# Tuning a minibinder against phytanoyl-CoA dioxygenase

The surface this binder covers on phytanoyl-CoA dioxygenase is mostly helical, with hydrophobic side chains lying among positively charged arginines and a lysine. The binder is a helical protein of 73 residues.

Target sequence: MAQTPGLRERLKTRVPSWRHFAARARADRRNIAYDLLPLLDYRGRQRVSRLIRHFKPRTPDLAPSPLAQSLCAELREDGFTAIQPPIDAQVLSDLTAYFRDLPCHDPYRPHLGRFRWDEVPSEDINIGYYTPEEVIRAPHALALANHPDVLAAAELYLGARPILDNIGAVWSFPGRATAKGVQRFHRDYDCVGNVKLFYYLTDIDAQSGPHVFVRGSHRSPILETGKAQTDADIEAAFGADKVVTLTAPAGSWFLEDVYGFHKGLLPVSRPRLLLAFQYNLYATPHSPKASVMDNPGGFDAYINQVFLR

Starting binder: MKEQIKKLKEFYEEYGLQSLFLVLFVINEQYKEEGEGGKERMRKLLKELKKELGVDEEEERDFKVFEEFIDED

Predicted structure:
């Protein structure tokens, strides 16, 4: 029997075929996987992840360190890793100086232009982003994104060589009236298979809006709706003991599967600067269409194919 | 190649043609990174897959549009 339409396929008869998205795919080929993701439930996403791996390269004789092995094991079990010790103080200093000196912008308020982290033009601005180009050009950024233990852990977790994709650096500003969005738990639905590396570039405690993750939610179909969830919904579904708040000094880092429920608390009294690198099985439209810079040497061409020539 | 086709067919049978194209686009982008050899491998994969699925006229139209993306850089 060739194809028997199920309930999901019958509901899709009101949605155009994938050919409807052909123009978007011609504009950016990465759009088509993004546009088709809503066809998949949790089980379908897991099937796609396992299927894609059969067509993706693997590092021959990968030899993961004990750290890479423990990072992968924690990702599998919990969806996030233990907080790792701060990076070198000079590296941290160079990064913070770079971002503090460079104007950022609010992508939700582009008409307000670019501004310095300490000269925000309106109380309506809750966040300040840097472009992916600015992030990858930051001092030490390539070395941090290509940390050998992170790359090995990501390959172990994903089941294929990772591609560095969605990257960002974000200020979150304290005391803002529009905090409700960042207080709600959500999953990231942008791709199938991910590992995200977070660096805290400022001290993160209760006053600076720490990251919150729901332990084990990355491997659960519970509350798979595409909608943000209240704290009460999360606690009822997973248990309050699964809600983990991640505080740490500046320079600390960890890995996460952002399909799991997470949120960033709005800072109360001190701003937060967060640096993030995401590793996927395939490139997404969230990263630049063309490479940003020539490979300065020593960085893998496959892993860095999005950003480096 | 036969094991890959079997897995693609099993996915097609459970999730349908439109979901299969998500996977095929990801594979095509991977093969394009491997140059002309990768494009040839994609054409071979697609030929064998269509044969194994026994695609009808409507499905063939979907595949023909996809095939345009194999040669596009």
């Amino acid at each position: 029997m060739a194809q028997t339409p199920g309930l999901r396929e019958r509901l899709k008869t009101r949605v155009p075929s994938w050919r409807h998205f052909a123009a978007r795919a011609r504009a950016d080929r990465r759009n088509i996987a993004y546009d088709l993701l809503p066809l998949l439930d949790y089980r379908g996403r897991q099937r796609v992840s396992r299927l894609i791996r059969h067509f993706k390269p693997r590092t021959p004789d990968l030899a993961p360190s004990p750290l890479a092995q423990s990072l992968c094991a924690e990702l599998r079990e919990d969806g996030f890793t233990a907080i790792q010790p701060p990076i070198d103080a000079q590296v941290l200093s160079d990064l913070t100086a770079y971002f503090r000196d460079l104007p950022c912008h609010d992508p939700y308020r582009p008409h307000l232009g670019r501004f310095r982290w300490d000269e925000v033009p309106s109380e309506d601005i809750n966040i300040g982003y840097y472009t992916p180009e600015e992030v990858i050009r930051a001092p030490h950024a390539l070395a941090l994104a290509n940390h050998p233990d992170v790359l090995a852990a990501a390959e172990l977790y994903l089941g294929a060589r990772p591609i560095l994709d969605n990257i960002g650096a974000v200020w979150s500003f304290p005391g803002r009236a529009t905090a409700k969005g960042v207080q709600r738990f959500h999953r990231d639905y942008d791709c199938v298979g991910n590992v995200k590396l977070f660096y805290y570039l400022t001290d993160i405690d209760a006053q600076s809006g720490p990251h919150v993750f729901v332990r084990g939610s990355h491997r659960s179909p519970i509350l798979e709706t595409g909608k943000a969830q209240t704290d009460a919904d999360i606690e009822a579904a997973f248990g309050a003991d699964k809600v983990v708040t991640l505080t740490a000094p500046a320079g600390s880092w960890f890995l996460e599967d952002v399909y799991g429920f997470h949120k960033g608390l709005l800072p109360v009294s001190r701003p937060r600067l967060l640096l993030a690198f995401q590793y996927n099985l395939y490139a997404t439209p969230h990263s630049p269409k063309a490479s940003v810079m020539d490979n300065p040497g020593g960085f893998d061409a496959y892993i860095n194919q999005v950003f480096l020539r | 190649m036969k094991e890959q086709i079997k897995k693609l067919k099993e996915f097609y049978e459970e999730y349908g043609l439109q979901s299969l194209f998500l996977v095929l686009f990801v594979i095509n982008e991977q093969y394009k990174e491997e140059g002309e050899g990768g494009k040839e491998r994609m054409r071979k994969l697609l030929k064998e897959l269509k044969k194994e699925l026994g695609v009808d006229e409507e499905e063939e139209r979907d595949f023909k549009v996809f095939e345009e993306f194999i040669d596009e850089d």

All structures and binding outcomes here are computed, not measured. Each step mutates the reference, the best design so far. Residues belong to the binder unless labelled as the target's.

## Step 1: F11I+K32E

What happens when a ring on helix 1 becomes a branched chain and a charge on helix 2 reverses?

Prediction: The effect is strongly negative. In the reference, Phe11 rests against target Arg47, Val48 and Leu51, while Lys32 lies near the like-charged target Arg29. The variant cannot be placed reliably, but losing the ring may outweigh any relief from repulsion.

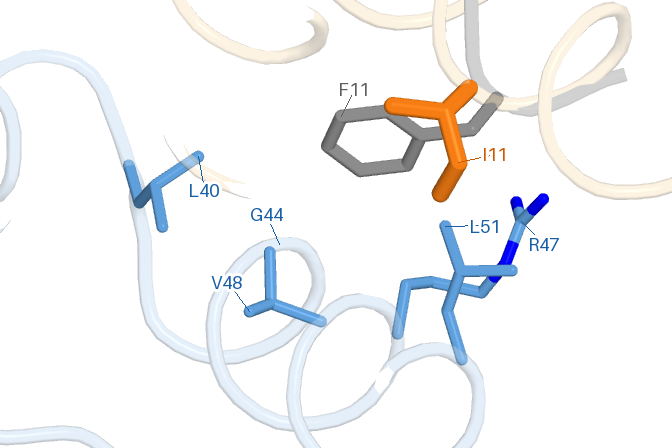
F11I overlaid on the reference pose, with the old side chain gray, the new orange, and target residues including Arg47, Val48 and Leu51 blue. In every panel, a dashed line is a polar contact in that particular model; the text counts only contacts that most of the models share.

## Step 2: E10P+F11L

What about leucine at position 11, with proline beside it?

Prediction: The pair should greatly destabilize the complex. Leu11 retains target Val48 and Leu51 but loses target Arg47, which position 10 only grazes before and after. Proline may also strain helix 1, since it lacks a backbone hydrogen-bond donor.

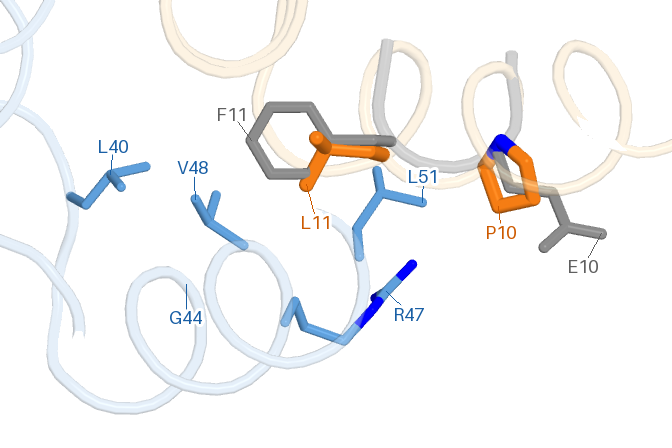
E10P+F11L beside target Arg47, Val48 and Leu51.

## Step 3: E14Y+Y15I

How do tyrosine and isoleucine fare farther along helix 1?

Prediction: The effect is large and negative. Tyrosine cannot reproduce Glu14's salt bridges to target Arg43 and Arg47, and isoleucine lacks the hydroxyl of Tyr15, which hydrogen-bonds to the backbone of target Gly44. Either loss could matter, though the new arrangement is uncertain.

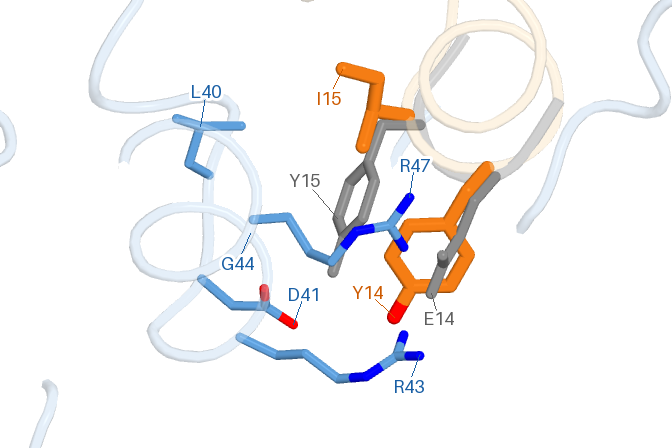
E14Y+Y15I overlaid on the reference pose near target Arg43, Gly44 and Arg47.

## Step 4: Q4M+F21V

What follows from methionine early in helix 1 and valine in helix 2?

Prediction: Marked destabilization is expected. Met4 keeps Gln4's contact with target Phe55 and adds target His54, while Val21 meets target Leu36, which Phe21 only brushes. Elsewhere, Lys7 loses target His54 and Glu29 stops packing against target Arg29. These mixed changes do not readily explain the drop.

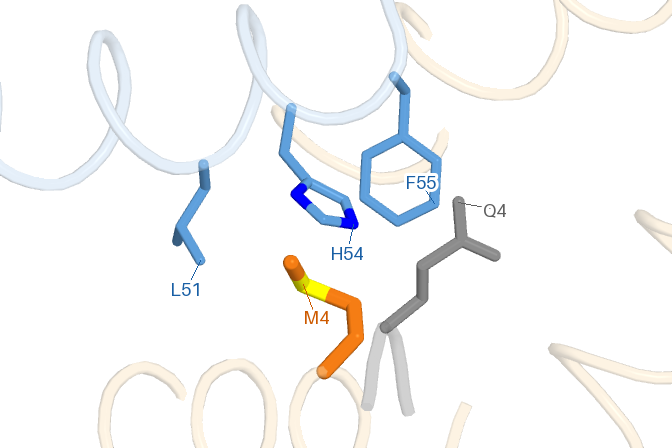
Q4M with target Leu51, His54 and Phe55.

## Step 5: F25L+D73L

Suppose leucine replaces both a helix 2 ring and the terminal aspartate. What results?

Prediction: The effect is sharply negative. Originally, Phe25 leans on target Ile32 and Asp73 hardly reaches target Arg29. That makes the ring the likelier loss, although no dependable structure of the variant confirms it.

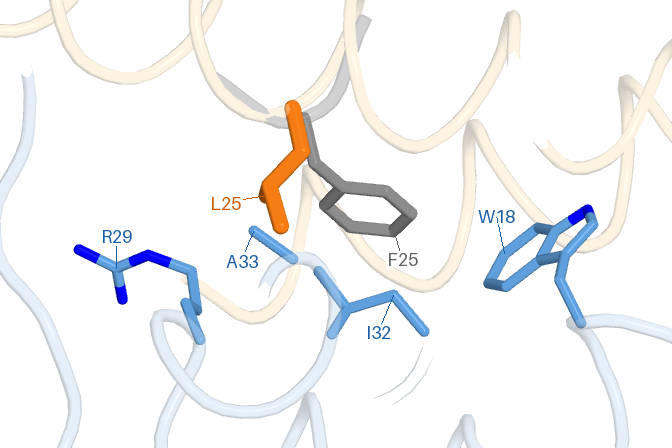
F25L overlaid on the reference pose near target Arg29, Ile32 and Ala33.

## Step 6: F21I+V26A

How does helix 2 respond to smaller hydrophobic side chains?

Prediction: They should severely destabilize the complex. Phe21 skims target Leu36, whereas Val26 nestles against target Ile52 and Tyr282. Alanine may leave a gap there, but the variant's contacts are unresolved.

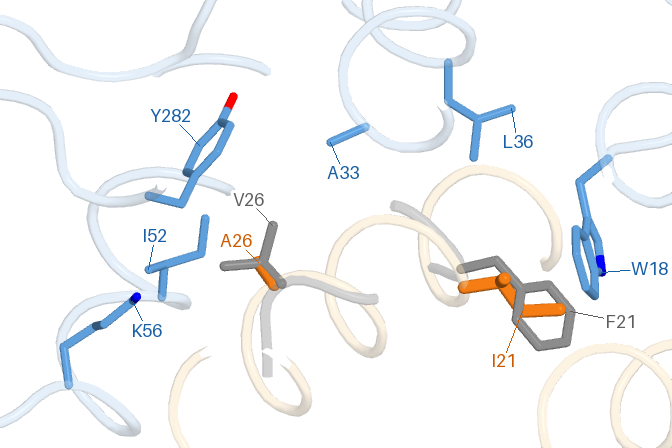
F21I+V26A overlaid on the reference pose near target Leu36, Ile52 and Tyr282.

## Step 7: E14N+S19A

What if position 14 becomes a neutral amide and a helix 2 serine loses its hydroxyl?

Prediction: A strongly negative effect results, and the binder's placement is doubtful. Ser19 scarcely meets target Leu39 and Leu40, so removing the charge that pairs with target Arg43 and Arg47 is the more plausible cause.

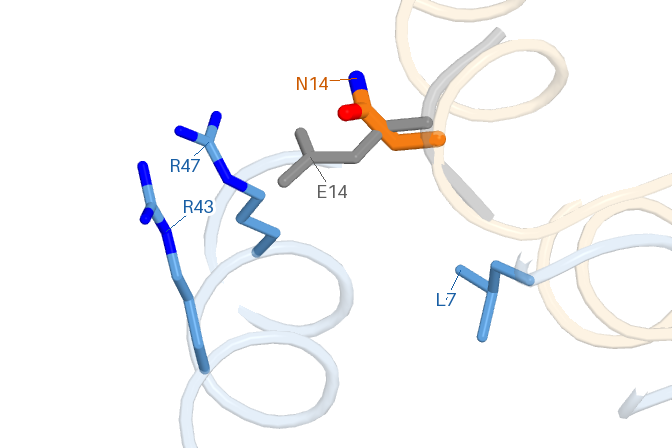
E14N near target Arg43 and Arg47.

## Step 8: E29P+K32N

What comes of exchanging two helix 2 charges for proline and asparagine?

Prediction: The exchange should destabilize the complex considerably. Pro29 gives up Glu29's salt bridge to target Arg29, and Gln30 loses its hydrogen bond to target Lys56. Asn32 removes a like charge near target Arg29, apparently too little to offset these losses and possible helix distortion.

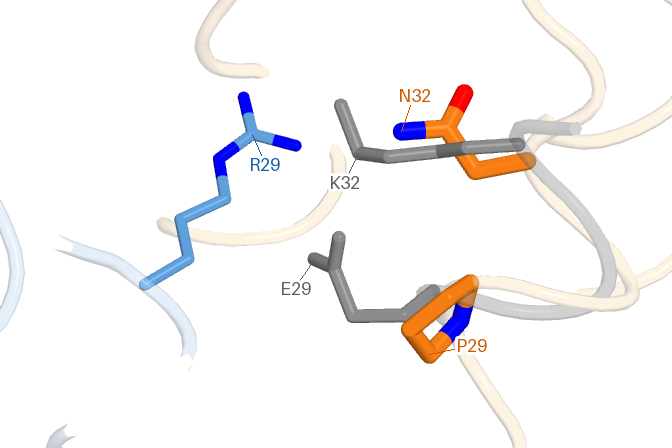
E29P+K32N beside target Arg29.

## Step 9: E10Y+F21I

How does isoleucine at position 21 do alongside tyrosine at position 10?

Prediction: The effect is heavily negative, with no trustworthy bound structure. Glu10 and Phe21 make only glancing contact with target Arg47 and Leu36, respectively, so the contacts leave this unexplained.

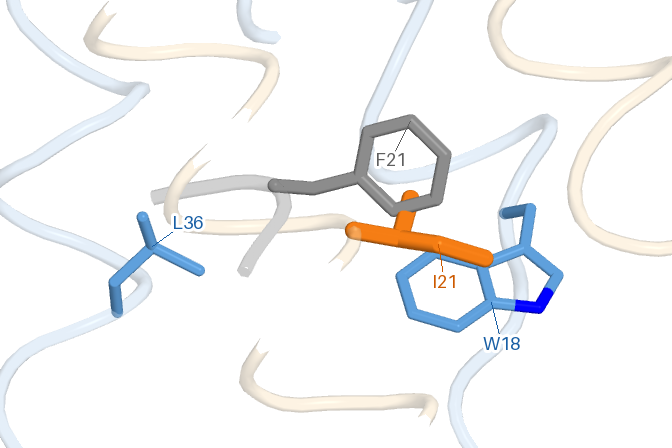
F21I with target Trp18 and Leu36.

## Step 10: E10S+F11W

What does a larger ring at position 11 do, with serine next door?

Prediction: Substantial destabilization is expected. Glu10 has little contact to lose, while tryptophan may fit poorly where Phe11 meets target Arg47, Val48 and Leu51. Without a reliable pose, that remains an inference.

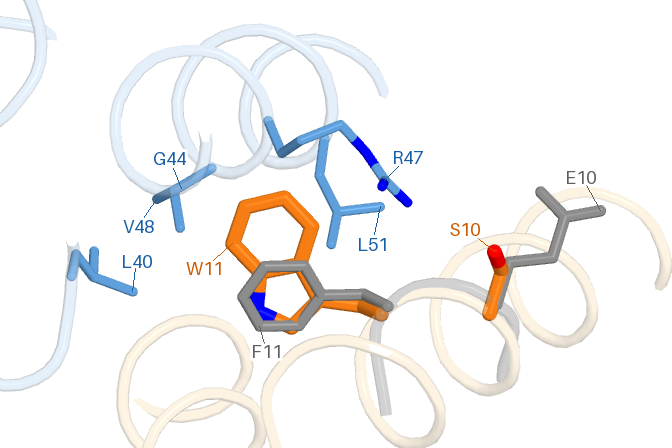
E10S+F11W overlaid on the reference pose near target Arg47, Val48 and Leu51.

## Step 11: Q30E+F69I

What if helix 2 gains an acid and helix 4 trades a ring for isoleucine?

Prediction: The effect is positive, and this variant becomes the reference. Gln30 hydrogen-bonds to target Lys56 and Tyr302; Glu30 keeps the tyrosine bond and forms a salt bridge with the lysine. Position 69 shifts from target Trp18 and Ala25 to target Ala25 and Arg26. Charge pairing plausibly helps, but neither mutation is tested alone.

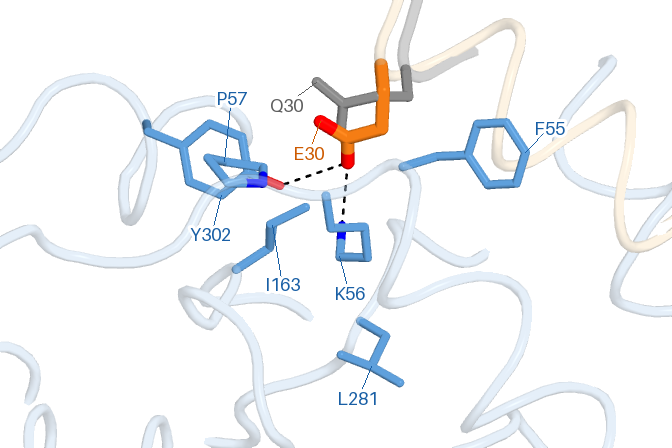
Q30E with target Lys56 and Tyr302.

## Step 12: Q4D+E33L

How does adding an acid to helix 1 combine with replacing one on helix 2 by leucine?

Prediction: The pair should stabilize the complex, and both mutations join the reference. Asp4, like Gln4, touches target Phe55. Whereas Glu33 just grazes target Gln305, Leu33 settles against target Tyr302, a suitable partner for a nonpolar chain. Gln18 also gains contacts with target Arg14, Val15 and Trp18, so the benefit may have several sources.

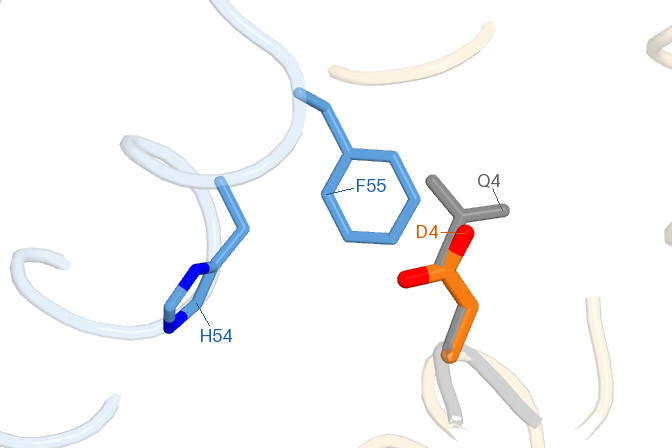
Q4D beside target His54 and Phe55.

## Step 13: F11V+E14V

What happens with valine at both of these helix 1 positions?

Prediction: The effect is negative. Of Phe11's partners, Val11 keeps only target Leu51, and Val14 forfeits the salt bridges to target Arg43 and Arg47. Lost packing and lost charge probably both contribute.

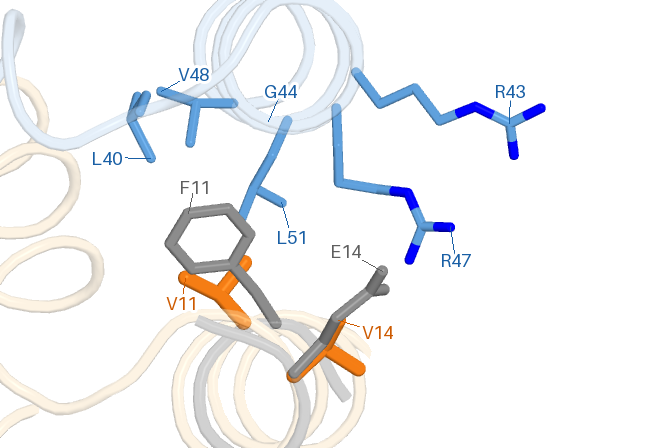
F11V+E14V with target Arg43, Arg47, Val48 and Leu51.

## Step 14: L33V+E72Q

What about shortening position 33 and neutralizing an acid in the tail?

Prediction: The effect is roughly neutral, and the reference stays. Val33 loses Leu33's contact with target Tyr302, while Gln72 hydrogen-bonds to the backbone of target Arg26, which Glu72 hardly touches. Glu68 loses its salt bridge to that arginine. Gains and losses may cancel.

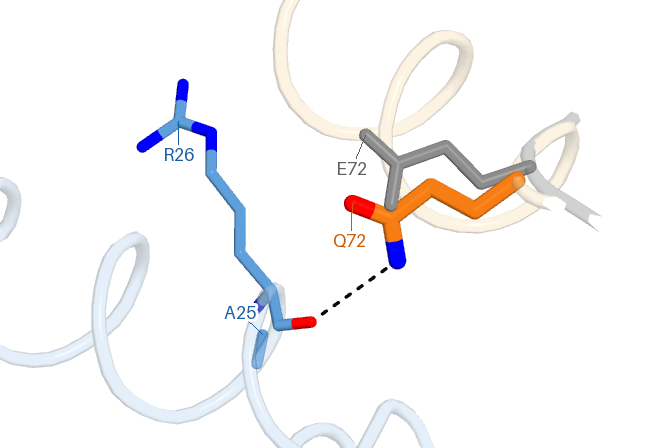
E72Q near target Ala25 and Arg26.

## Step 15: L8S+E72Y

How do serine in helix 1 and tyrosine in the tail fare?

Prediction: They are expected to destabilize the complex. Leu8 sits against target Leu51, which the small, polar Ser8 scarcely reaches, and Lys7 loses its packing too. Tyr72 replaces a faint contact with target Arg26 with no lasting one. Looser helix 1 packing is a likely explanation.

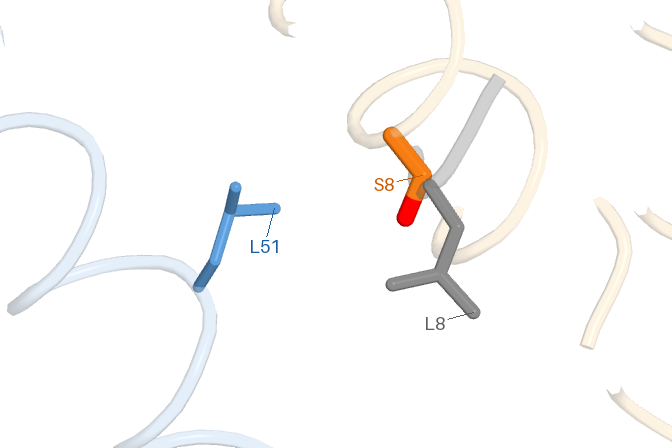
L8S beside target Leu51.

## What the target wants

The best design overall is Q4D+Q30E+E33L+F69I, with a strongly positive predicted effect relative to the start.

Final binder: MKEDIKKLKEFYEEYGLQSLFLVLFVINEEYKLEGEGGKERMRKLLKELKKELGVDEEEERDFKVFEEIIDED

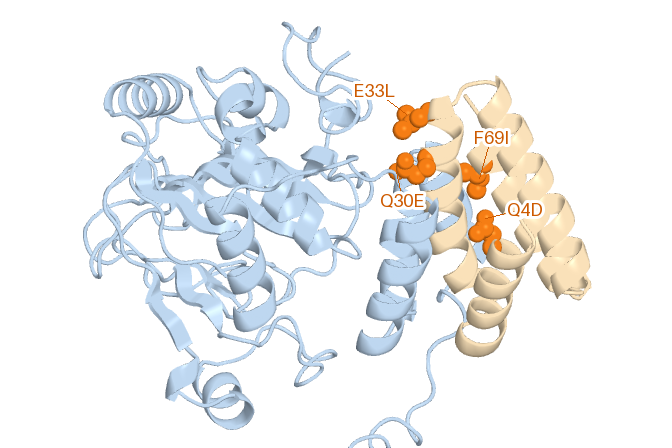
The final complex, target pale blue and binder pale orange, with mutated side chains as orange spheres.

The predictions favor a hydrophobic center: Leu8 and Phe11 against target Leu51, Phe25 against target Ile32, and Val26 against target Ile52 and Tyr282. Leu22, Val23 and Ile27 also pack there, though no step tests them.

Around it, they favor acids facing positive charges: Glu14 with target Arg43 and Arg47, Glu29 with target Arg29, and Glu30 with target Lys56. Tyr15 supplies hydrogen bonds, while Leu33 and Ile69 offer nonpolar packing, with position 33 appearing more tolerant.

Because mutations come in pairs, individual cautions remain inferences. Still, the predictions argue against replacing Phe11 or Phe21, shrinking the central hydrophobic side chains, neutralizing Glu14, or putting proline into the interface helices.